# Side-chain swaps in a minibinder against Bacteroides alkyl hydroperoxide reductase

The target was alkyl hydroperoxide reductase from Bacteroides.

Target sequence: MVELANYKNKTFVLLDFWASWCMLCLKEIPKMKEVYKKYNEKGLTIIGISLDRVKDSWSEAIRKNNLNVWPQILSSETNEKDEKENNLSYLYNCDAIPFYVLIDEEGKVVAKWEHIGDVQLKELDMLIK

Starting binder: MILRIRLEYEDGTVTEFLLDTDRNTMYFKNSKGEFVPIDFEIGLRSLKRMVAAAERVFIEEIQ

Backbone model:
């Protein structure tokens, strides 16, 4: 189990909702690695949230795509039958993937994206100095 | 009705899904060739976006 980031120094947080079965999500991984490289030391934490229902599918996708660069959690493993509060896709109204939620240093959602590309990188440049 | 959906992308990537419209269940064909369950509602909504991005789409009804 991966703990969510500790905000000891308070950072922006980018939630990356994905799954091994989502080819569009996997095709955006190079751009996400570019985001990590550029913004992590400027105060951006990335957390991958997989919607895979089969743990082996999740684990294989992480290994195959070298996704151990930032914390990864499997949403279905945090959910016992009686505990809906651990369903992160429900909490952030994720209806389809790819899906991204940008949270500022005060914990406020400041952007939601269905894609990560050059437009989104320009938005990050404006928000994170 | 069970639909087999195959998506082919320009880079040669291929993905396959099964959609059971009677039971509202959805499956993804993993790298071992096994169909594993995925969330029906999120899977179906995400499939619309994946179809729009695919180079070719094949849909076959399986009895």
């Amino acid at each position: 189990m991966v703990e969510l980031a500790n905000y000891k120094n308070k950072t922006f947080v980018l939630l990356d909702f994905w799954a091994s079965w989502c080819m569009l999500c996997l095709k955006e991984i190079p751009k996400m690695k570019e985001v990590y490289k550029k913004y992590n030391e400027k105060g951006l934490t990335i957390i991958g949230i997989s919607l895979d229902r089969v743990k082996d599918s999740w684990s294989e996708a992480i290994r195959k795509n070298n996704l151990n660069v930032w914390p990864q959690i499997l949403s279905s493993e945090t959910n016992e039958k009686d505990e809906k509060e651990n369903n992160l896709s429900y909490l952030y109204n994720c209806d389809a993937i790819p899906f991204y939620v940008l949270i500022d240093e005060e914990g406020k959602v400041v952007a939601k994206w269905e894609h990560i590309g050059d437009v989104q990188l320009k938005e990050l440049d404006m928000l994170i100095k | 009705m069970i639909l087999r959906i195959r998506l082919e992308y320009e880079d040669g990537t291929v993905t396959e899904f099964l959609l059971d419209t009677d039971r509202n269940t959805m499956y993804f064909k993993n790298s071992k060739g096994e169909f594993v369950p995925i969330d029906f509602e999120i899977g179906l909504r995400s499939l619309k976006r994946m179809v729009a991005a695919a180079e070719r789409v094949f849909i076959e009804e399986i009895q």

Every structure and outcome here was predicted by computer, and none was verified in the lab.

## The binder's helix and its neighbours

The first variant took the starting binder as its template and put phenylalanine in place of loop residue Ile38 and leucine in place of helix residue Ser46. Both original residues touched target Trp21, and Ser46 also hydrogen-bonded to the backbone of target Ile97. The result was a large predicted loss, with no reliable placement of the binder. Leucine cannot make that hydrogen bond, and either larger side chain may have crowded Trp21.

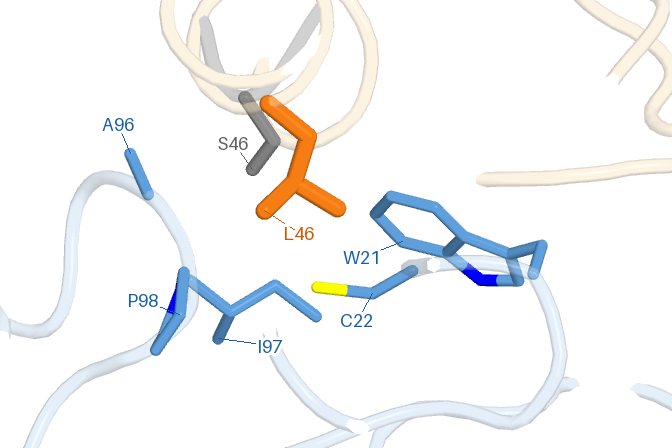
Leucine (orange) in place of Ser46 (gray), overlaid on the template's pose, with target Trp21, Ile97 and neighbours in blue. Only one of the repeated predictions is pictured each time, with dashes for its possible hydrogen bonds; the discussion ignores those that don't recur across predictions.

Next came histidine in place of Arg45 and tyrosine in place of Arg49, both on the helix. Arg45 had rested on target Asp95, while Arg49 lay against target Ala96 and Glu114 and hydrogen-bonded to the backbone of Pro98. The pair was predicted to be damaging. The binder docked differently, with His45 against target Leu51 and Tyr49 grazing Asn93. Removing positive charge beside acidic target residues was a plausible cause.

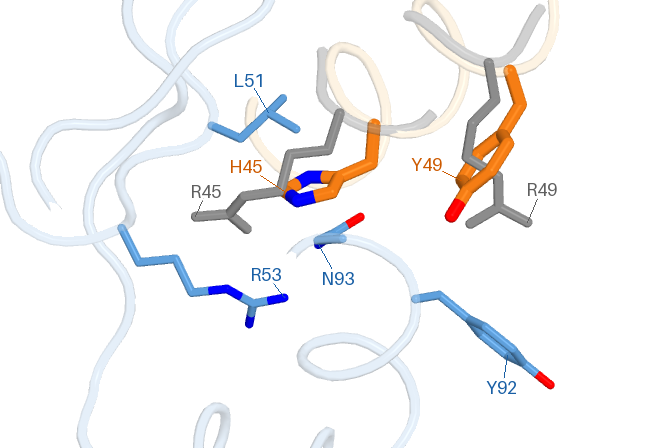
Histidine and tyrosine in place of Arg45 and Arg49, near target Leu51, Arg53, Tyr92 and Asn93, with the template overlaid on the new pose.

Histidine in place of Arg49 was then tried alone, changing only the side chain that met target Ala96, Pro98 and Glu114. The predicted loss was large. In an altered binding mode, His49 only brushed target Asp95. Histidine is shorter and mostly neutral, so it probably could not match arginine's reach.

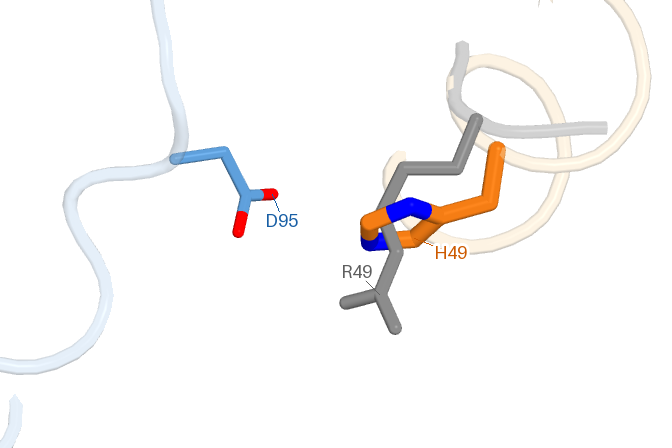
Histidine in place of Arg49, near target Asp95, with the template overlaid on the new pose.

Phenylalanine in place of Arg49 offered the same target patch a nonpolar ring. This was predicted to be damaging. The binder moved, and Phe49 found no lasting partner, suggesting that hydrophobic bulk could not stand in for a hydrogen-bond donor here.

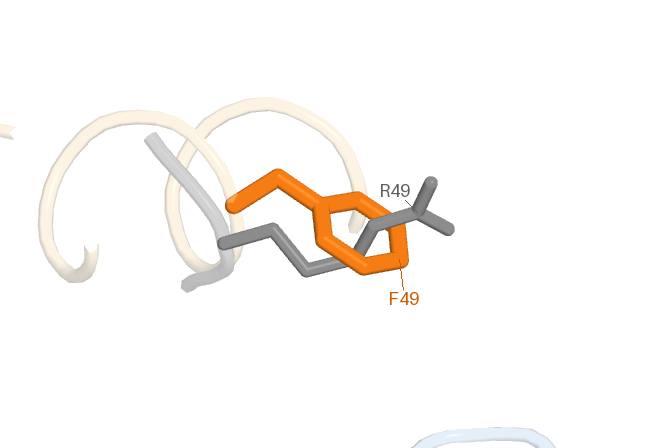
Phenylalanine in place of Arg49, with the template overlaid on the new pose.

Another variant combined methionine in place of Thr15, on the second strand, with tyrosine in place of Ile42, on the helix. Thr15 had touched target Met23, and Ile42 sat among target Trp21, Leu51 and Asp95. A large predicted loss followed, and no convincing complex emerged. Tyrosine may have been too big for that space, though the two swaps were not tested separately.

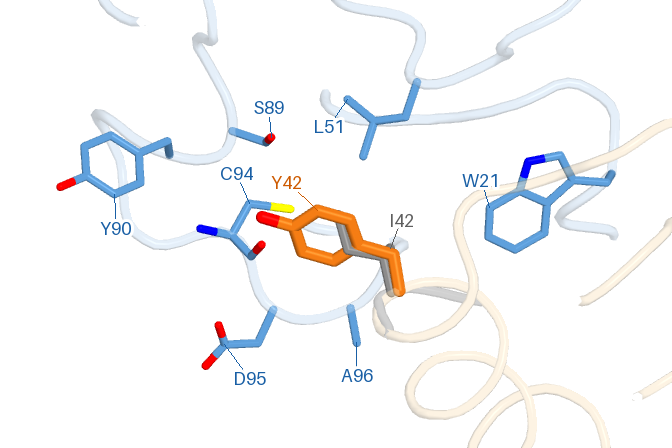
Tyrosine in place of Ile42, overlaid on the template's pose among target residues including Trp21, Leu51 and Asp95.

## Around target Trp21 and Pro98

Aspartate in place of Phe28 changed a third-strand residue that leaned on target Trp21. It was predicted to be severely damaging. Asp28 still reached Trp21, but a small charged group was probably a poor partner for the indole ring, and costly to shield from water.

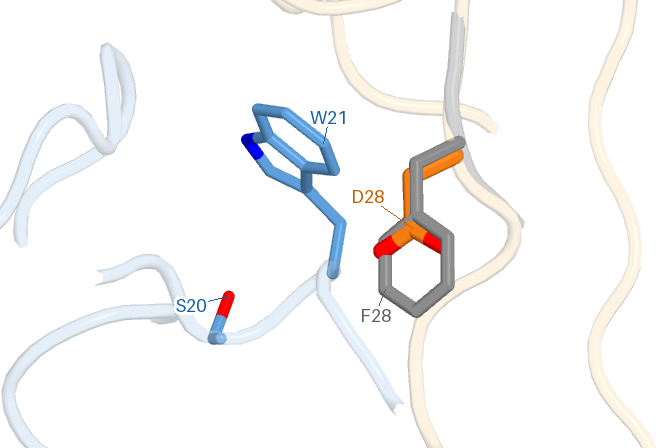
Aspartate in place of Phe28, beside target Ser20 and Trp21.

Lysine in place of Arg49 kept a positive charge on the helix residue facing target Ala96, Pro98 and Glu114. The outcome was a predicted loss. The binder adopted another pose, in which Lys49 made no consistent contact. Charge alone was apparently insufficient, which pointed to the shape and hydrogen bonding of arginine's flat guanidinium group.

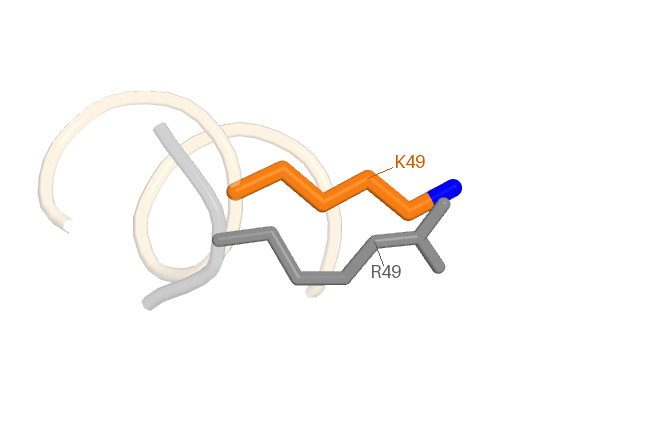
Lysine in place of Arg49, with the template overlaid on the new pose.

Tryptophan in place of Phe28 enlarged the ring lying against target Trp21. This brought a predicted gain, and the variant became the template. Trp28 kept Trp21 and also reached target Ser20, although binder Thr15 lost touch with target Met23. The broader aromatic face likely covered more of this patch, consistent with the poor showing of aspartate.

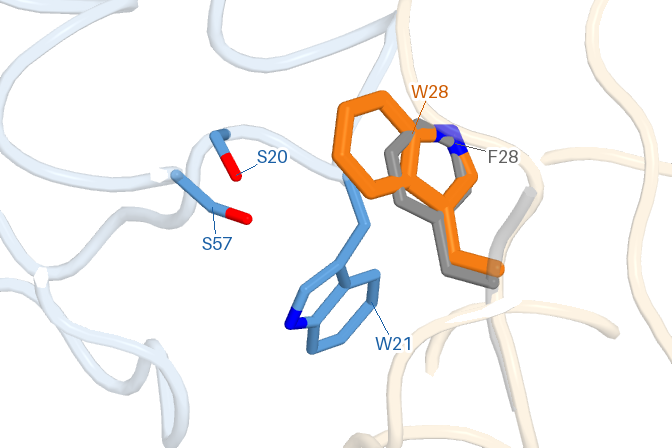
Tryptophan in place of Phe28, beside target Ser20, Trp21 and Ser57.

On the second strand, asparagine went in place of Phe17, another ring touching target Trp21. The swap was predicted to be highly damaging. Asn17 held no stable contact, and binder Ile42 left Trp21 and picked up target Ala96, while Thr15 regained target Met23. Phe17 may therefore have both covered Trp21 and helped hold other binder residues against it.

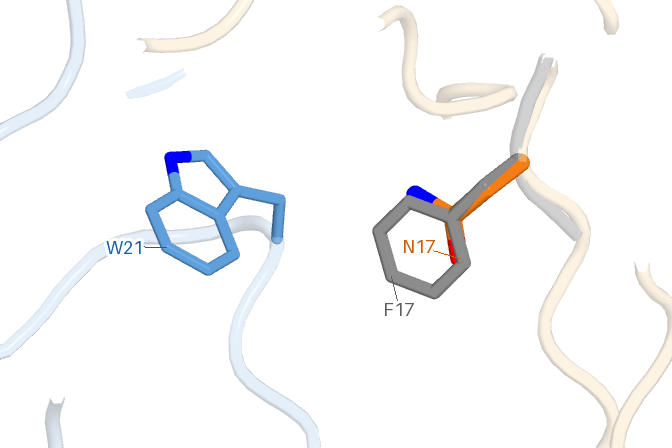
Asparagine in place of Phe17, with target Trp21.

## The edge facing target Val54

Lysine in place of Ser31 was paired with glutamine in place of Pro37. From a loop, Ser31 had hydrogen-bonded to target Glu60, while Pro37 on the fourth strand rested on target Val54. Together they gave a predicted loss. The binder sat differently, and neither new residue engaged the target reliably. Losing either the short hydrogen bond or proline's rigid packing could have been responsible.

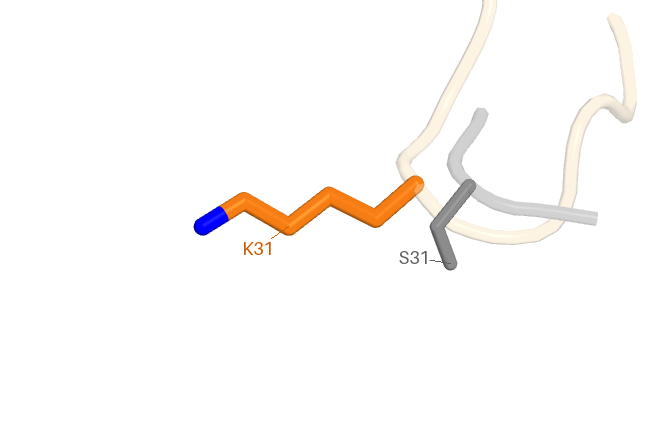
Lysine in place of Ser31, with the template overlaid on the new pose.

Methionine in place of Val36 altered the adjacent fourth-strand residue, which also touched target Val54. It was predicted to be damaging. Met36 still met Val54, so the contacts did not explain the result. Valine's stronger preference for strands may have mattered.

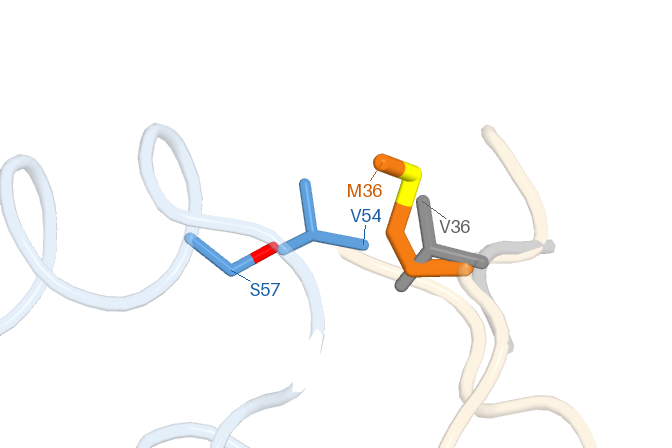
Methionine in place of Val36, beside target Val54 and Ser57.

Isoleucine in place of Pro37 kept a nonpolar side chain opposite target Val54. The predicted loss was large, and the binder could not be placed with any certainty. Since hydrophobicity was preserved, proline's compact shape or its restraint on the backbone was probably what counted.

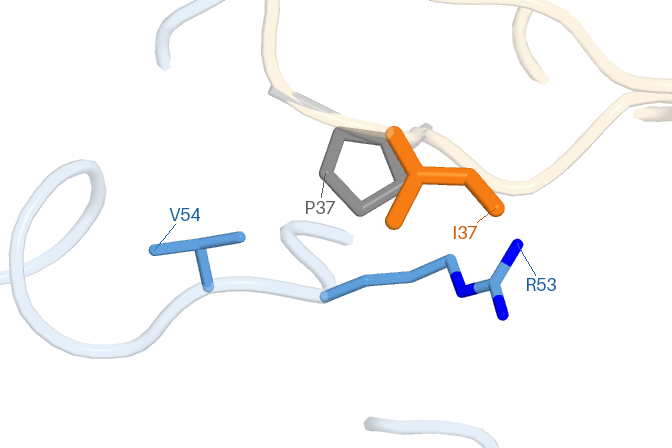
Isoleucine in place of Pro37, overlaid on the template's pose near target Arg53 and Val54.

## The rim at target Met23 and Lys27

Phenylalanine in place of Tyr9 removed a hydroxyl from the first-strand ring lying on target Met23 and Lys27. The swap was predicted to be advantageous and joined Trp28 in the template. Phe9 kept both partners, and binder Thr15 touched Met23 again. A less polar ring may have suited the methionine and the hydrocarbon stem of the lysine.

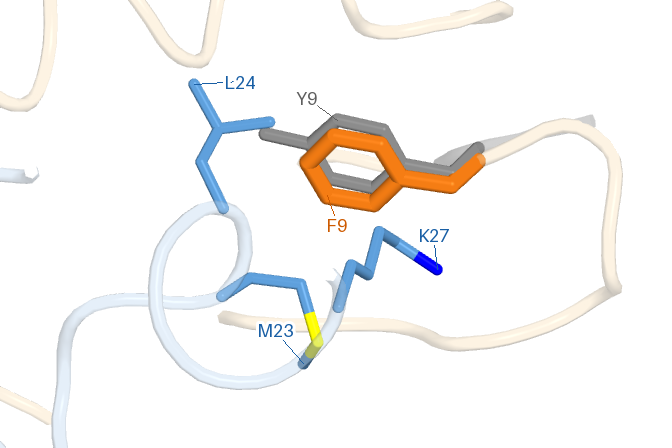
Phenylalanine in place of Tyr9, beside target Met23, Leu24 and Lys27.

The next variant carried aspartate in place of Thr13 and glutamate in place of Ser31. Thr13, on the second strand, had touched target Met23 and hydrogen-bonded to Lys27, and Ser31 had its loop hydrogen bond to target Glu60. A predicted gain took both swaps into the template. Asp13 lay against Met23 and Lys27 and formed a salt bridge with the latter, while Glu31 formed one with target Lys64. Matching acids to these lysines likely helped, but neither swap could be credited alone.

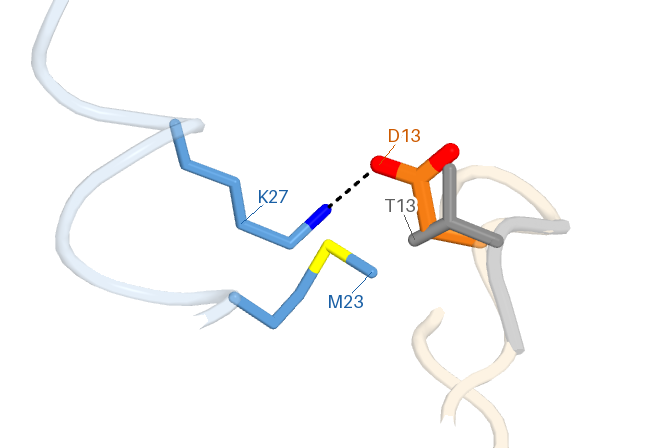
Aspartate in place of Thr13, beside target Met23 and Lys27.

## The centre of the interface

Arginine in place of Trp28 came with valine in place of Arg49. Trp28 had covered target Ser20 and Trp21, and in this template Arg49 added a salt bridge with target Glu114 to its earlier contacts. The combination was predicted to be damaging. The binder docked another way, with neither new side chain steadily on the target. Both the aromatic face and the long polar reach were probably missed.

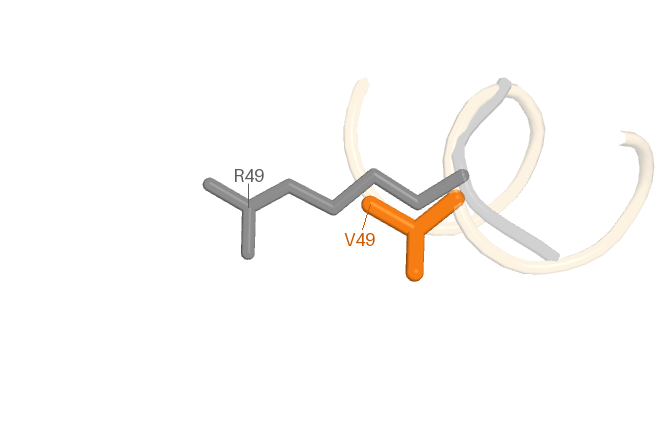
Valine in place of Arg49, with the template overlaid on the new pose.

Glutamine in place of Trp28, alone, set an uncharged polar side chain where the ring had met target Ser20 and Trp21. It produced a large predicted loss. Gln28 retained Trp21 but not Ser20. Taken with aspartate, this suggested that the position needed a broad ring, and that merely avoiding charge was not enough.

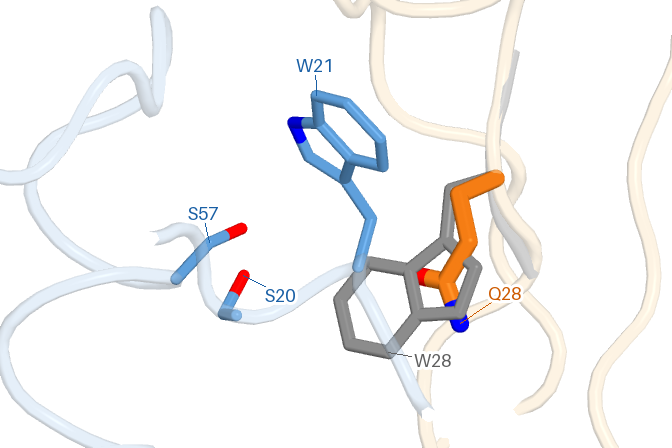
Glutamine in place of Trp28, with target Ser20, Trp21 and Ser57.

Serine in place of Ile38 shrank a loop residue that bore against target Trp21. This was predicted to be very damaging. Ser38 made no dependable contact and the binder shifted, separating its Pro37 from target Val54 and its Ile42 from Trp21, while its Arg49 stopped packing against target Glu114. Isoleucine seemed to act as a hydrophobic wedge that kept the wider interface aligned.

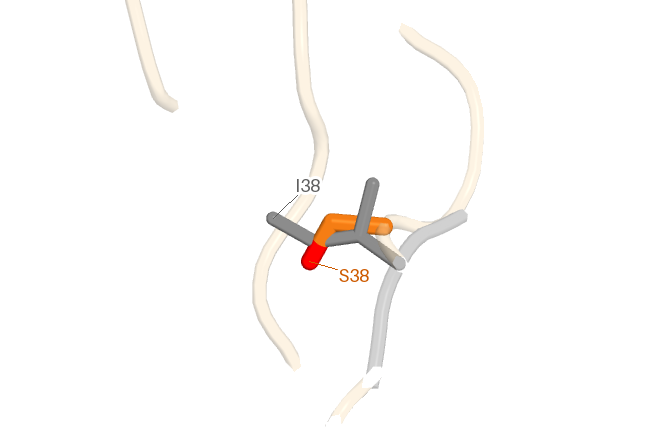
Serine in place of Ile38, with the template overlaid on the new pose.

Serine in place of Asp39 was tried with tryptophan in place of Ser46. Loop residue Asp39 had a salt bridge with target Arg53, and Ser46 sat by target Trp21, hydrogen-bonded to the Ile97 backbone. The predicted loss was large. In a different pose, neither replacement stayed in contact with the target. Tryptophan probably could not fit where serine had, and the missing salt bridge may have added to the cost.

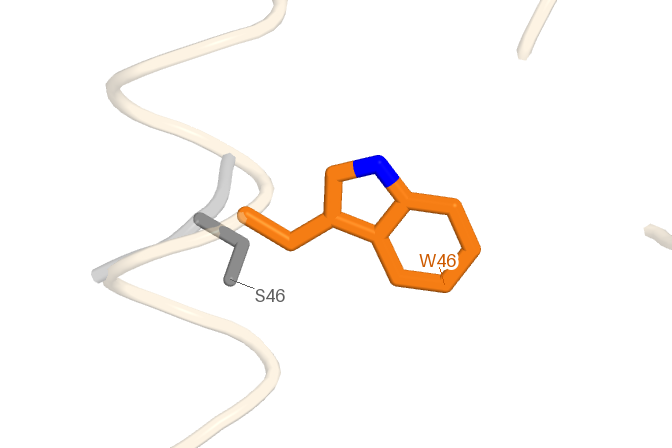
Tryptophan in place of Ser46, with the template overlaid on the new pose.

## The interface as a whole

The best design carried phenylalanine in place of Tyr9, aspartate in place of Thr13, tryptophan in place of Phe28 and glutamate in place of Ser31. It showed a large predicted gain over the start, and its interface was modelled with confidence.

Best design: MILRIRLEFEDGDVTEFLLDTDRNTMYWKNEKGEFVPIDFEIGLRSLKRMVAAAERVFIEEIQ

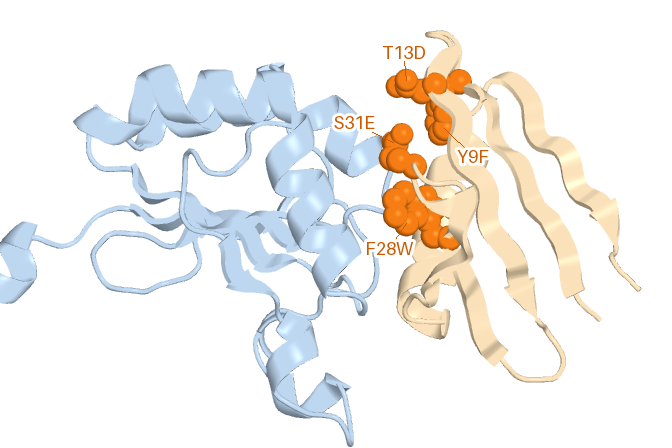
The final complex, with the target pale blue, the binder pale orange and the side chains that differ from the start as orange spheres.

The predictions favored a binder that surrounds target Trp21 with aromatic and branched nonpolar side chains: Phe17, Trp28, Ile38 and Ile42. Single swaps supported the first three, while Ile42 was changed only in a pair. Binder Met50 and Ala53 extended this surface to target Leu24 but were never varied.

On the binder's helix, the preference was for a small hydrogen-bonding serine at 46 and arginine at 49, reaching the target backbone at Ile97 and Pro98 respectively. The case for arginine was firmer, because Ser46 was never swapped alone. Around the rim, the predictions favored Phe9 against target Met23, Val36 and Pro37 near target Val54, and acids facing the target's basic residues: Asp11 and Asp13 at Lys27, Glu31 at Lys64 and Asp39 at Arg53. None of those acids was tested in isolation.

The changes to avoid, by these predictions, were polar side chains at binder positions 17, 28 and 38, replacing Pro37, methionine at 36, and probably extra bulk at 42 or 46. Every replacement tried for Arg49 was also disfavored, even lysine.